User: The target is a TIGR04076 family protein from a Candidatus Bipolaricaulota bacterium, and the binder is a nanobody. Residues are numbered sequentially along each chain.

Target sequence: MGWKKAQITVLKCMDNRRIQEEHRIGGYSGPCDAFEVGQQFVAGWDVPEGFCAFAYAAIHRDILMIQAGGSLEAVEPEHTAIGCCQDALCPVVFKIERLEENLREGDGHGKTEDHGS

Starting binder sequence: EVQLVESGGGLVQPGGSLRLSCAASGFTFDFVFIAWFRQAPGKEREGVSGILSAVGITYYADSVKGRFTISSDNAKNTVYLQMNSLRPEDTAVYYCARNAGRRGGNLKEKHMGYWGKGTLVTVSS

Here is the predicted structure of the unmutated complex.
């Protein structure tokens, strides 16, 4: 019904080692070290503290859709999305779930003068 | 090569304002995370603010929220930190940094791969 907060859970930190060895300048550097499997964040209007900005940009539309009460036909249970950051060398996979806590207008910094692009 | 050059530091009274600039070169100024860190005497260097350029996602340390504003001018390859309502505890050397690749676009020093030389900000009567 109304907008709710969302929980983001790190499901997998992938290590595309061979691709890194072949194509990454500087060679193999391992999986992403910004996240650990099982780590959780709560998303309101703003990027959660400590959450990678690149990952947030990649999954932000899914976060908004889940906060608004949406579901994906191919994903269960309802009100759940599976998203991925855009770094194909060491991708991180996330589960995004709707919480019961309401998302109030003005709870974040999105209404300030920090309008990016 | 990646270069980051800070400017705009100086002496300012408590309650005053200052705008720092970070001129960047040697990389495409789209979809990179640029951050300001600061180091006060005797303290660890700490994250202050950051911006993911092309999309405008911004980060602020709790101590500066509501007082500092980060922005970018992609045409000039420059990131700005507008510092308002300055306090003596904001006194520090301010460094511009860029993350290494697409990993760790956050305010963690360990995820920064490129650093400027810093610019001194002194907030004193």
């Amino acid at each position: 019904m109304g907008w709710k907060k969302a929980q983001i859970t790190v499901l997998k930190c992938m290590d595309n080692r061979r691709i890194q060895e072949e194509h990454r300048i500087g060679g193999y550097s391992g999986p992403c070290d910004a996240f650990e499997v099982g780590q959780q964040f709560v998303a309101g209007w703003d990027v959660p503290e400590g959450f990678c900005a690149f990952a947030y940009a990649a999954i932000h539309r899914d976060i908004l859709m889940i906060q608004a009460g949406g579901s994906l036909e191919a994903v269960e249970p309802e009100h759940t999305a599976i998203g991925c950051c855009q770094d194909a060398l060491c991708p991180v996979v996330f589960k995004i779930e709707r919480l019961e806590e309401n998302l109030r207008e003005g709870d974040g910094h999105g209404k300030t003068e920090d309008h990016g692009s | 090569e990646v270069q980051l050059v800070e400017s705009g530091g100086g002496l300012v009274q408590p309650g005053g304002s200052l705008r720092l600039s970070c001129a960047a070169s040697g990389f495409t100024f789209d979809f990179v995370f640029i951050a300001w860190f600061r180091q006060a005497p005797g303290k660890e260097r700490e994250g202050v603010s950051g911006i993911l350029s092309a999309v405008g996602i911004t980060y602020y340390a709790d101590s500066v929220k509501g007082r500092f504003t980060i922005s970018s001018d992609n045409a000039k390859n420059t990131v700005y930190l507008q510092m308002n309502s300055l306090r003596p505890e904001d006194t520090a050397v301010y460094y511009c940094a860029r993350n290494a690749g697409r990993r760790g676009g956050n305010l963690k020093e360990k995820h920064m791969g490129y650093w400027g030389k810093g610019t001194l900000v002194t907030v004193s009567s």

The structures are computed models, and each change in binding is likewise predicted, not measured.

The first trial is F31Y + Y59L. In CDR1, the binder's Phe31 rests against the target's Phe54. In CDR2, its Tyr59 lies against the target's Val47, Phe51 and Ala53, and its side chain hydrogen-bonds to the backbone of Phe51 and Ala53. Could I trouble you to assess whether F31Y + Y59L turns this into a better or a worse binder?

Reply: A better binder, by prediction, so the double mutant becomes the reference. Tyr31 stays on Phe54 and adds a hydrogen bond to the target's Gln86, a polar partner that phenylalanine cannot use. Leu59 keeps Val47 and Ala53 but gives up Phe51 and both hydrogen bonds. The new bond at 31 may help, but the two mutations came together, so neither can be credited alone.

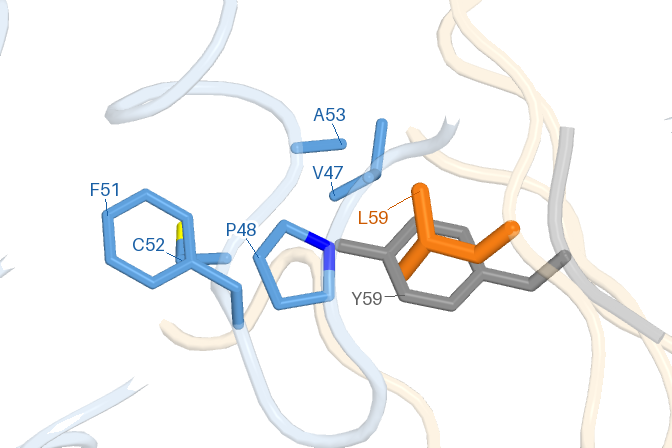
Y59L beside the target's Val47, Pro48, Phe51, Cys52 and Ala53, with the old side chain in gray, the new one in orange and target residues in blue. Throughout, dashed lines are the polar contacts of just the one model drawn; the text counts only contacts that most of the models share.

User: Next is N106T, in CDR3. The binder's Asn106 only grazes the target's Ala34, Gly50, Phe51 and Cys52. I'm tempted to drop N106T from the panel. Would that mean missing a better binder?

Reply: Yes, keep it; it is predicted to bind better, and it becomes the reference. Thr106 settles against Cys52. Elsewhere, the binder's Lys65 forms a salt bridge with the target's Asp46, and the Lys110 side chain hydrogen-bonds to the backbone of Asp33. This mutation stands alone, so the gain is its own. Threonine's methyl group probably suits Cys52 better than asparagine's wholly polar end.

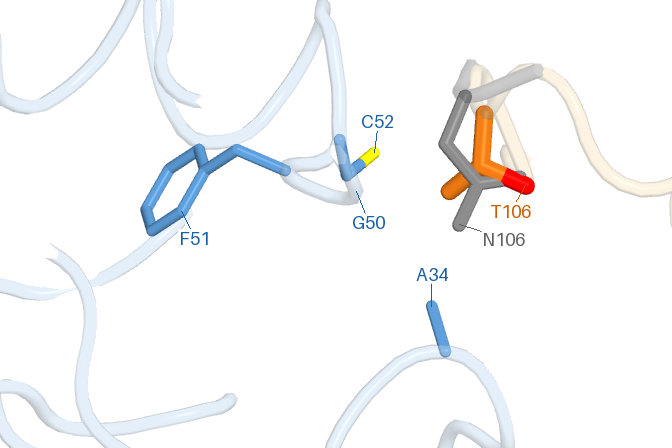
N106T beside the target's Ala34, Gly50, Phe51 and Cys52.

User: Now Y31F + F33Y + G105N. Tyr31 touches Phe54 and Gln86 and hydrogen-bonds to Gln86. Phe33, also in CDR1, lies on Ala53 and Phe54. Gly105, in CDR3, pairs backbone to backbone with the target's Ala53. Could you kindly advise me whether this trio weakens or strengthens the binder's grip on the target?

Reply: It weakens the predicted grip, so the reference stays. Phe31 has no steady target contact, and Tyr33 keeps Ala53 but loses Phe54. Asn105 preserves the backbone bond and gains contact with Cys52, Ala53 and Phe54, yet that does not rescue the design. The Lys65 and Lys110 interactions also vanish. Losing the Tyr31 hydroxyl, and with it the bond to Gln86, is a likely contributor, though three mutations changed at once.

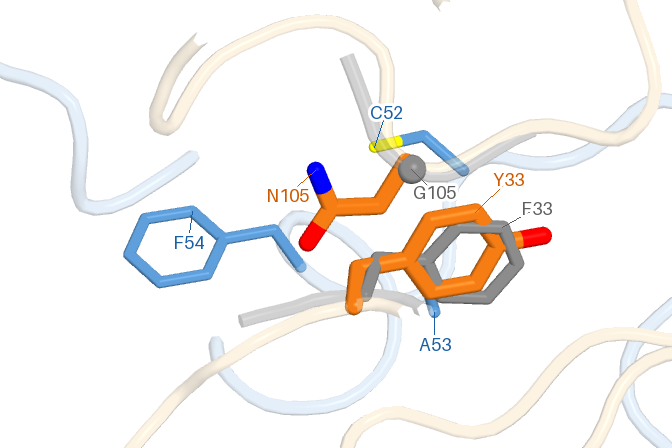
F33Y and G105N beside the target's Cys52, Ala53 and Phe54.

User: The next trial stays in CDR2: L52I + I57Y + L59F. Leu52 covers Ala53 and Phe54, Ile57 sits against Ala53, Tyr56 and Ala57, and Leu59 touches Val47 and Ala53. Is binding to the target diminished in this variant?

Reply: Yes, and by a large margin in the predictions; the reference is unchanged. Ile52 and Phe59 keep their predecessors' contacts. Tyr57 loses Ala53 but reaches the target's His60, with a hydrogen bond. Even so, the whole binder shifts on the target, and the Lys65 and Lys110 interactions disappear. One inference is that the larger aromatic rings at 57 and 59 do not fit the original placement, but the trial cannot say which mutation matters most.

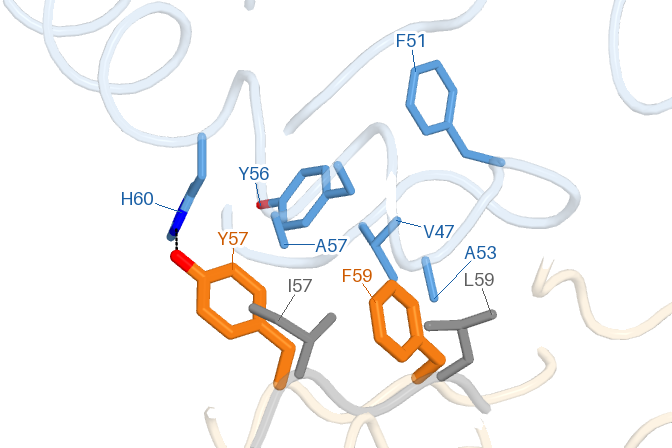
I57Y and L59F beside the target's Val47, Phe51, Ala53, Tyr56, Ala57 and His60.

User: Back to CDR3 with N99Q + R103Y + T106S. Asn99 brushes Phe54, Arg103 skims the target's Asp87, and Thr106 rests on Cys52. Could you be kind and say whether the binder then attaches to the target better than before?

Reply: No, it is predicted to attach less well, and the reference stands. Gln99 makes fuller contact with Phe54, but Tyr103 finds no steady partner and Ser106 only skims Phe51 and Cys52. The Lys65 and Lys110 interactions go, as does His111's packing on Asp33. Serine lacks threonine's methyl group, which may explain the looser hold on Cys52. The separate effects remain unknown.

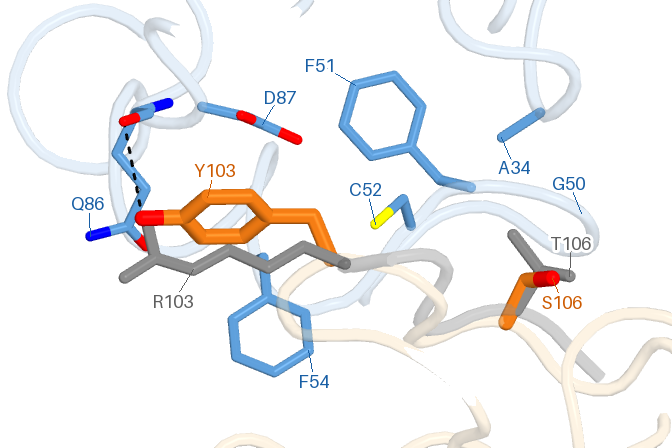
R103Y and T106S beside the target's Ala34, Gly50, Phe51, Cys52, Phe54, Gln86 and Asp87.

User: Then F33E + G104R + H111Y. Phe33 covers Ala53 and Phe54. In CDR3, Gly104 lightly meets Cys52 and Phe54, while His111 hydrogen-bonds to Asp33 and lies against Asp33 and Ala34. Does this combination improve binding, or is it a liability?

Reply: It's a liability in the predictions, so the reference is kept. Some contacts look attractive: Arg104 forms a salt bridge with the target's Asp33 and touches Cys32, while Tyr111 keeps His111's contacts and adds hydrogen bonds to the backbone of Asp33 and Ala34. Lys110 swaps its backbone bond for a salt bridge with Asp33, but Lys65 loses Asp46. Glu33 keeps only Phe54, and a charged side chain is probably a poor match for that greasy surface. Extra polar contacts evidently do not guarantee a better prediction.

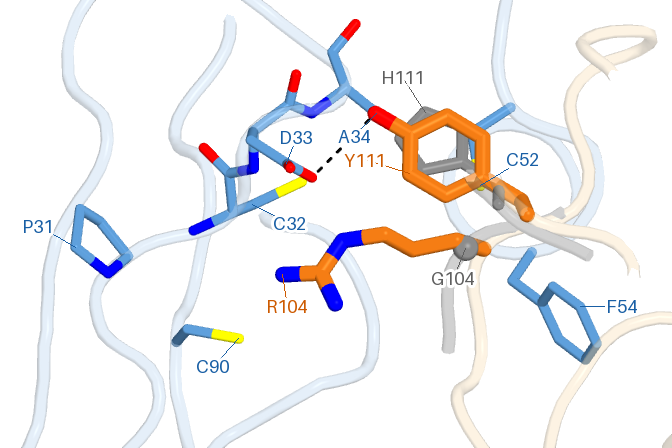
G104R and H111Y beside the target's Pro31, Cys32, Asp33, Ala34, Cys52, Phe54 and Cys90.

User: Consider Y31F + H111F. Tyr31 holds Phe54 and Gln86, with its hydrogen bond to Gln86; His111 bonds to Asp33 and packs against Asp33 and Ala34. Could I trouble you to assess whether this pair makes a better or a worse binder?

Reply: A worse binder, by prediction; the reference remains. Phe31 merely skims Phe54, and Phe111 still covers Asp33 and Ala34 but without a hydrogen bond. Lys110 gains a salt bridge with Asp33 while losing its backbone bond, and Lys65 loses its salt bridge. Both new side chains lack the polar group that served the old one, a plausible reason for the decline, though the pair cannot be separated.

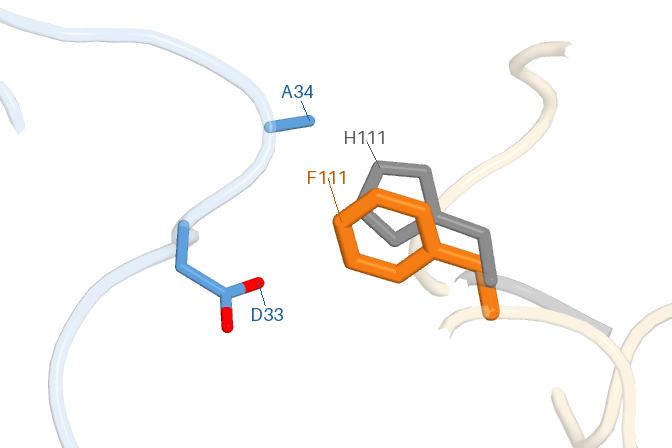
H111F beside the target's Asp33 and Ala34.

User: Now a single mutation, N99H, in CDR3. Asn99 makes only slight contact with Phe54. I'm tempted to drop N99H from the panel. Would that mean missing a better binder?

Reply: No, drop it; predicted binding declines, and the reference holds. His99 has no steady target contact. The disturbance spreads: Tyr31 loses its hydrogen bond to Gln86, Phe33 comes off Phe54, and Lys110 loses its bond to the Asp33 backbone. Histidine's larger ring may crowd its neighbors. Here the penalty belongs to one mutation.

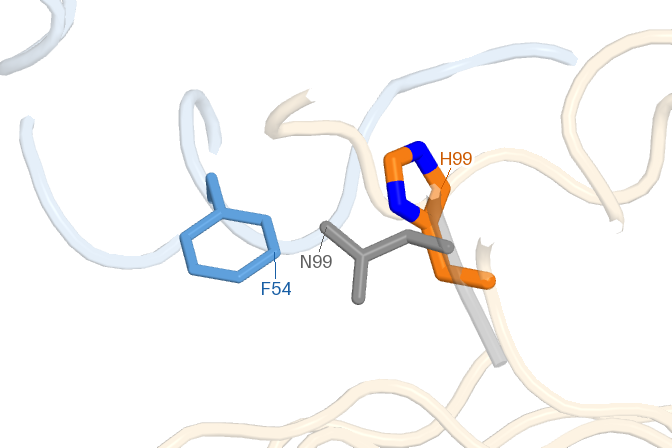
N99H beside the target's Phe54.

User: Next, F33L + T58L + R103S. Phe33 lies on Ala53 and Phe54, Thr58 in CDR2 grazes Val47, and Arg103 in CDR3 grazes Asp87. Could you kindly advise me whether this set weakens or strengthens the binder's grip?

Reply: It strengthens the predicted grip, and the triple mutant becomes the reference. Leu33 touches Ala53 and Phe54 only lightly, Leu58 settles on the target's Gly110, and Ser103 skims Asp87 and Cys90. Lys65's salt bridge with Asp46 is lost, so that bridge is not essential to a better prediction. Leucine's larger nonpolar surface may help at 58, but the gain belongs to the set.

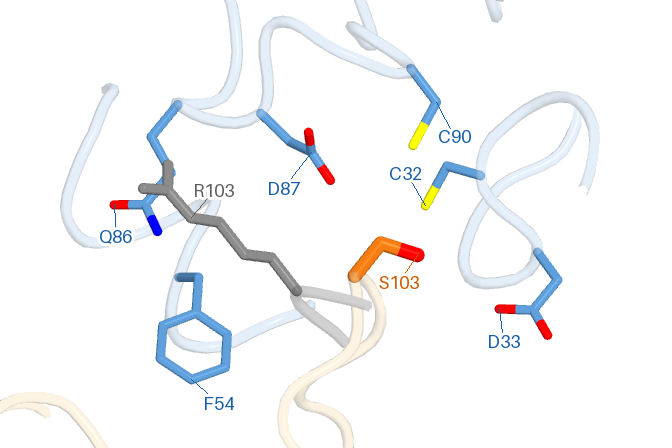
R103S beside the target's Cys32, Asp33, Phe54, Gln86, Asp87 and Cys90.

User: What about S53A? Ser53 is in CDR2 but has no steady contact with the target. Is binding diminished in this variant?

Reply: No, it is predicted to be undiminished, and not improved either, so the reference stays as it is. Ala53 makes no steady contact with the target, just like the serine. A small change away from the contacts would be expected to matter little.

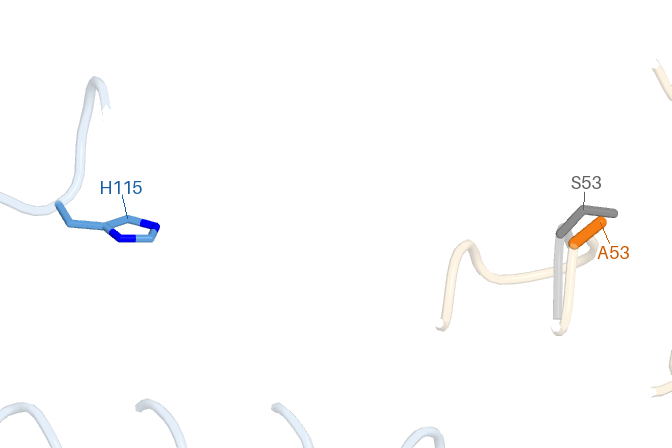
S53A beside the target's His115.

User: And I57P, also in CDR2? Ile57 packs against the target's Ala53, Tyr56 and Ala57. Could you say whether the binder then attaches better than before?

Reply: No, it is predicted to attach less well; the reference stays. Pro57 keeps Tyr56 and Ala57 and trades Ala53 for Val47, while Arg102's backbone gains a hydrogen bond to the target's Arg24. The contact list alone does not explain the loss. Proline is rigid and smaller than isoleucine, so a less suitable loop shape is possible.

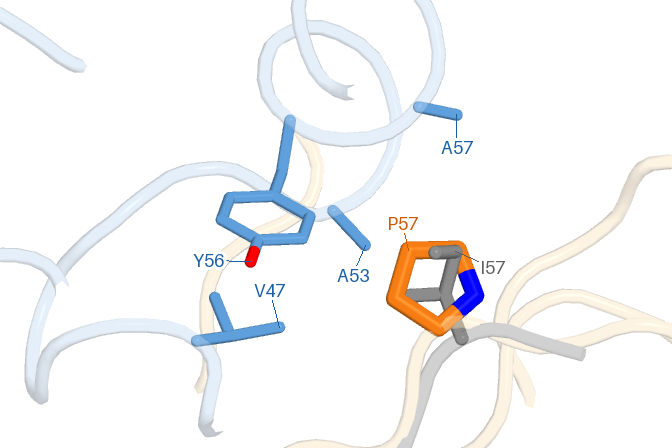
I57P beside the target's Val47, Ala53, Tyr56 and Ala57.

User: Then Y31F + L58T + N99T. Tyr31 holds Phe54 and Gln86, including the hydrogen bond; Leu58 rests on Gly110; Asn99 now packs on Phe54. Does the trio improve binding, or is it a liability?

Reply: It's a liability, by prediction, and the reference is retained. Phe31 keeps Phe54 but loses Gln86. Thr58 only skims Val47, Lys111 and Thr112, and Thr99 holds Phe54 more loosely. All three positions give up contact, which fits the decline without showing how much each contributes.

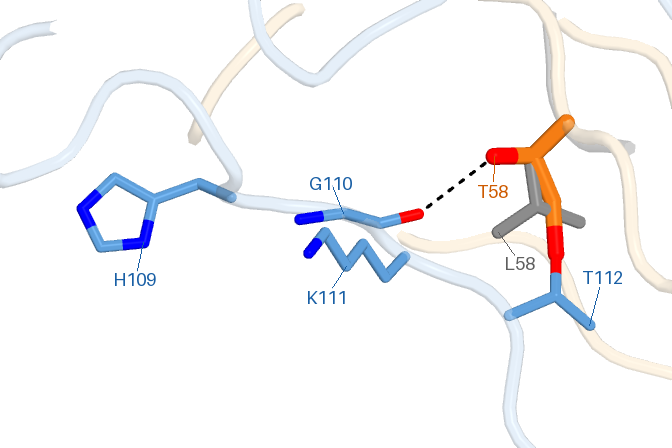
L58T beside the target's His109, Gly110, Lys111 and Thr112.

User: Now L52K + S103G + G104K. Leu52 covers Ala53 and Phe54, Ser103 skims Asp87 and Cys90, and Gly104 lightly touches Ala34, Cys52 and Phe54. Could I trouble you to assess whether this is a better or a worse binder?

Reply: A far worse binder, according to the predictions; the reference stays. Lys52 keeps Phe54 but loses Ala53. Gly103 skims Cys52 and Phe54, and Lys104 moves onto Cys32 and Asp33. Tyr31 loses both Phe54 and its bond to Gln86. A charged lysine in place of Leu52 is probably costly against a nonpolar patch, but the other two mutations may share the blame.

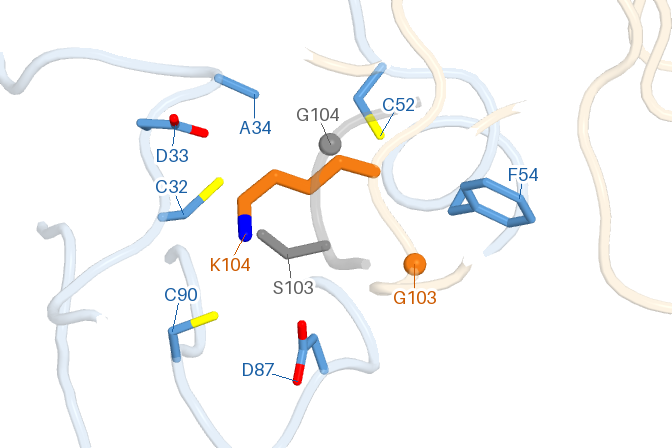
S103G and G104K beside the target's Cys32, Asp33, Ala34, Cys52, Phe54, Asp87 and Cys90.

User: Next comes G105L + K110Q, in CDR3. Gly105 holds its backbone pairing with Ala53, and Lys110's side chain bonds to the backbone of Asp33. I'm tempted to drop this pair. Would that mean missing a better binder?

Reply: No, drop it; predicted binding declines, leaving the reference in place. Leu105 keeps the backbone bond and adds Phe54, but Gln110 has no steady contact. New contacts appear from Lys65 to His109, Arg102 to Gly26, and Gly104's backbone to Asp33. Against them, Tyr31 loses its bond to Gln86, Asn99 loses Phe54, and His111 loses its bond to Asp33. Leucine's bulk may displace these neighbors, though K110Q could also contribute.

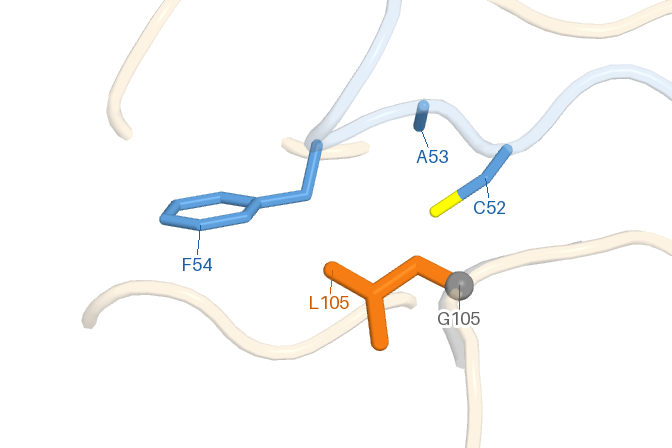
G105L beside the target's Cys52, Ala53 and Phe54.

User: G105V changes the same glycine alone, where the backbone pairs with Ala53. Does it weaken or strengthen the grip?

Reply: It weakens the predicted grip, and the reference is unchanged. Val105 keeps the backbone bond and gains Phe54, while Lys65 reaches His109. Yet Asn99 loses its contact with Phe54. The added side chain may claim space that Asn99 was using, and this time no second mutation clouds the result.

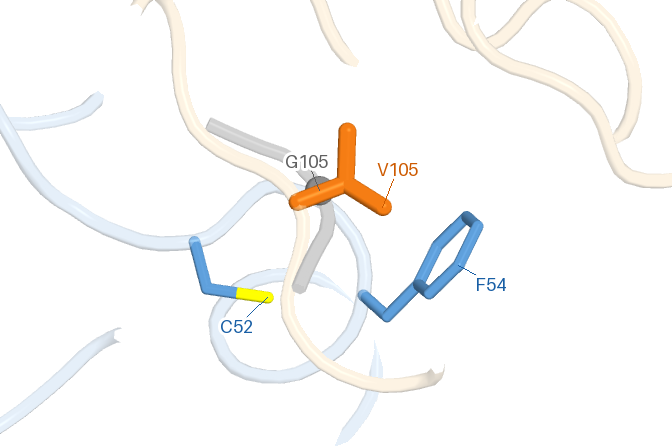
G105V beside the target's Cys52 and Phe54.

User: And L58A + G104S? Leu58 rests on Gly110; Gly104 lightly touches Ala34, Cys52 and Phe54. Is binding diminished in this variant?

Reply: Yes, it is predicted to be diminished, so the reference stands. Ala58 loses Gly110 and only skims Val47. Ser104 brushes Cys32 and Asp33 as well as the old neighbors, without a firm hold. Alanine's shorter side chain probably explains the lost contact at 58, but the penalty cannot be divided between the two mutations.

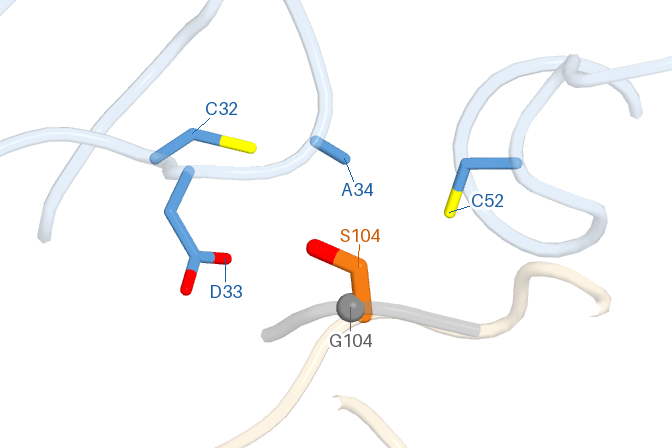
G104S beside the target's Cys32, Asp33, Ala34 and Cys52.

User: Which design is the overall best, then?

Reply: The one carrying F31Y, F33L, T58L, Y59L, R103S and N106T. It is predicted to bind far better than the starting design.

Final binder sequence: EVQLVESGGGLVQPGGSLRLSCAASGFTFDYVLIAWFRQAPGKEREGVSGILSAVGILLYADSVKGRFTISSDNAKNTVYLQMNSLRPEDTAVYYCARNAGRSGGTLKEKHMGYWGKGTLVTVSS

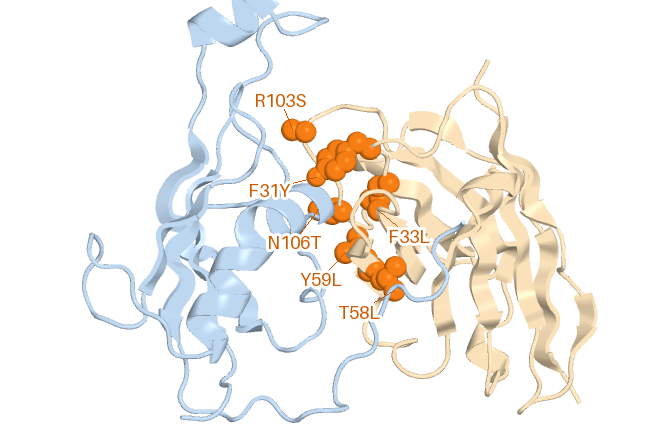
The whole final complex, with the target in pale blue, the binder in pale orange and the side chains that differ from the start shown as orange spheres.

User: What does this target want from a binder?

Reply: The predictions favor a nonpolar CDR2 surface over the target's Val47, Ala53, Phe54, Tyr56 and Ala57. Keep leucine at 52 and 59 and isoleucine at 57. Proline at 57 is unfavorable by itself; the alternatives at 52 and 59 failed only in combinations. Leucine at 58 reaches Gly110, and both smaller replacements appeared in weaker designs.

In CDR1, favor tyrosine at 31, which can meet Phe54 and hydrogen-bond to Gln86. Every return to phenylalanine accompanied a decline, always with other changes. Position 33 accepts leucine within an improved set, while glutamate and tyrosine there came with losses.

In CDR3, keep asparagine at 99, since histidine alone weakens the prediction, and glycine at 105, since valine alone does too, even with added contact. Threonine at 106 is the clearest single gain, against Cys52. Glycine at 104, lysine at 110 and histidine at 111 are also favored, the last two for their polar contacts with Asp33, though their replacements were never tested alone. Serine at 103 belongs to the best design, but its own effect is unresolved.

Avoid charge against the Ala53 and Phe54 patch, bulk at 105, and the assumption that more contacts mean stronger binding: several variants gained contacts and were still predicted to be worse.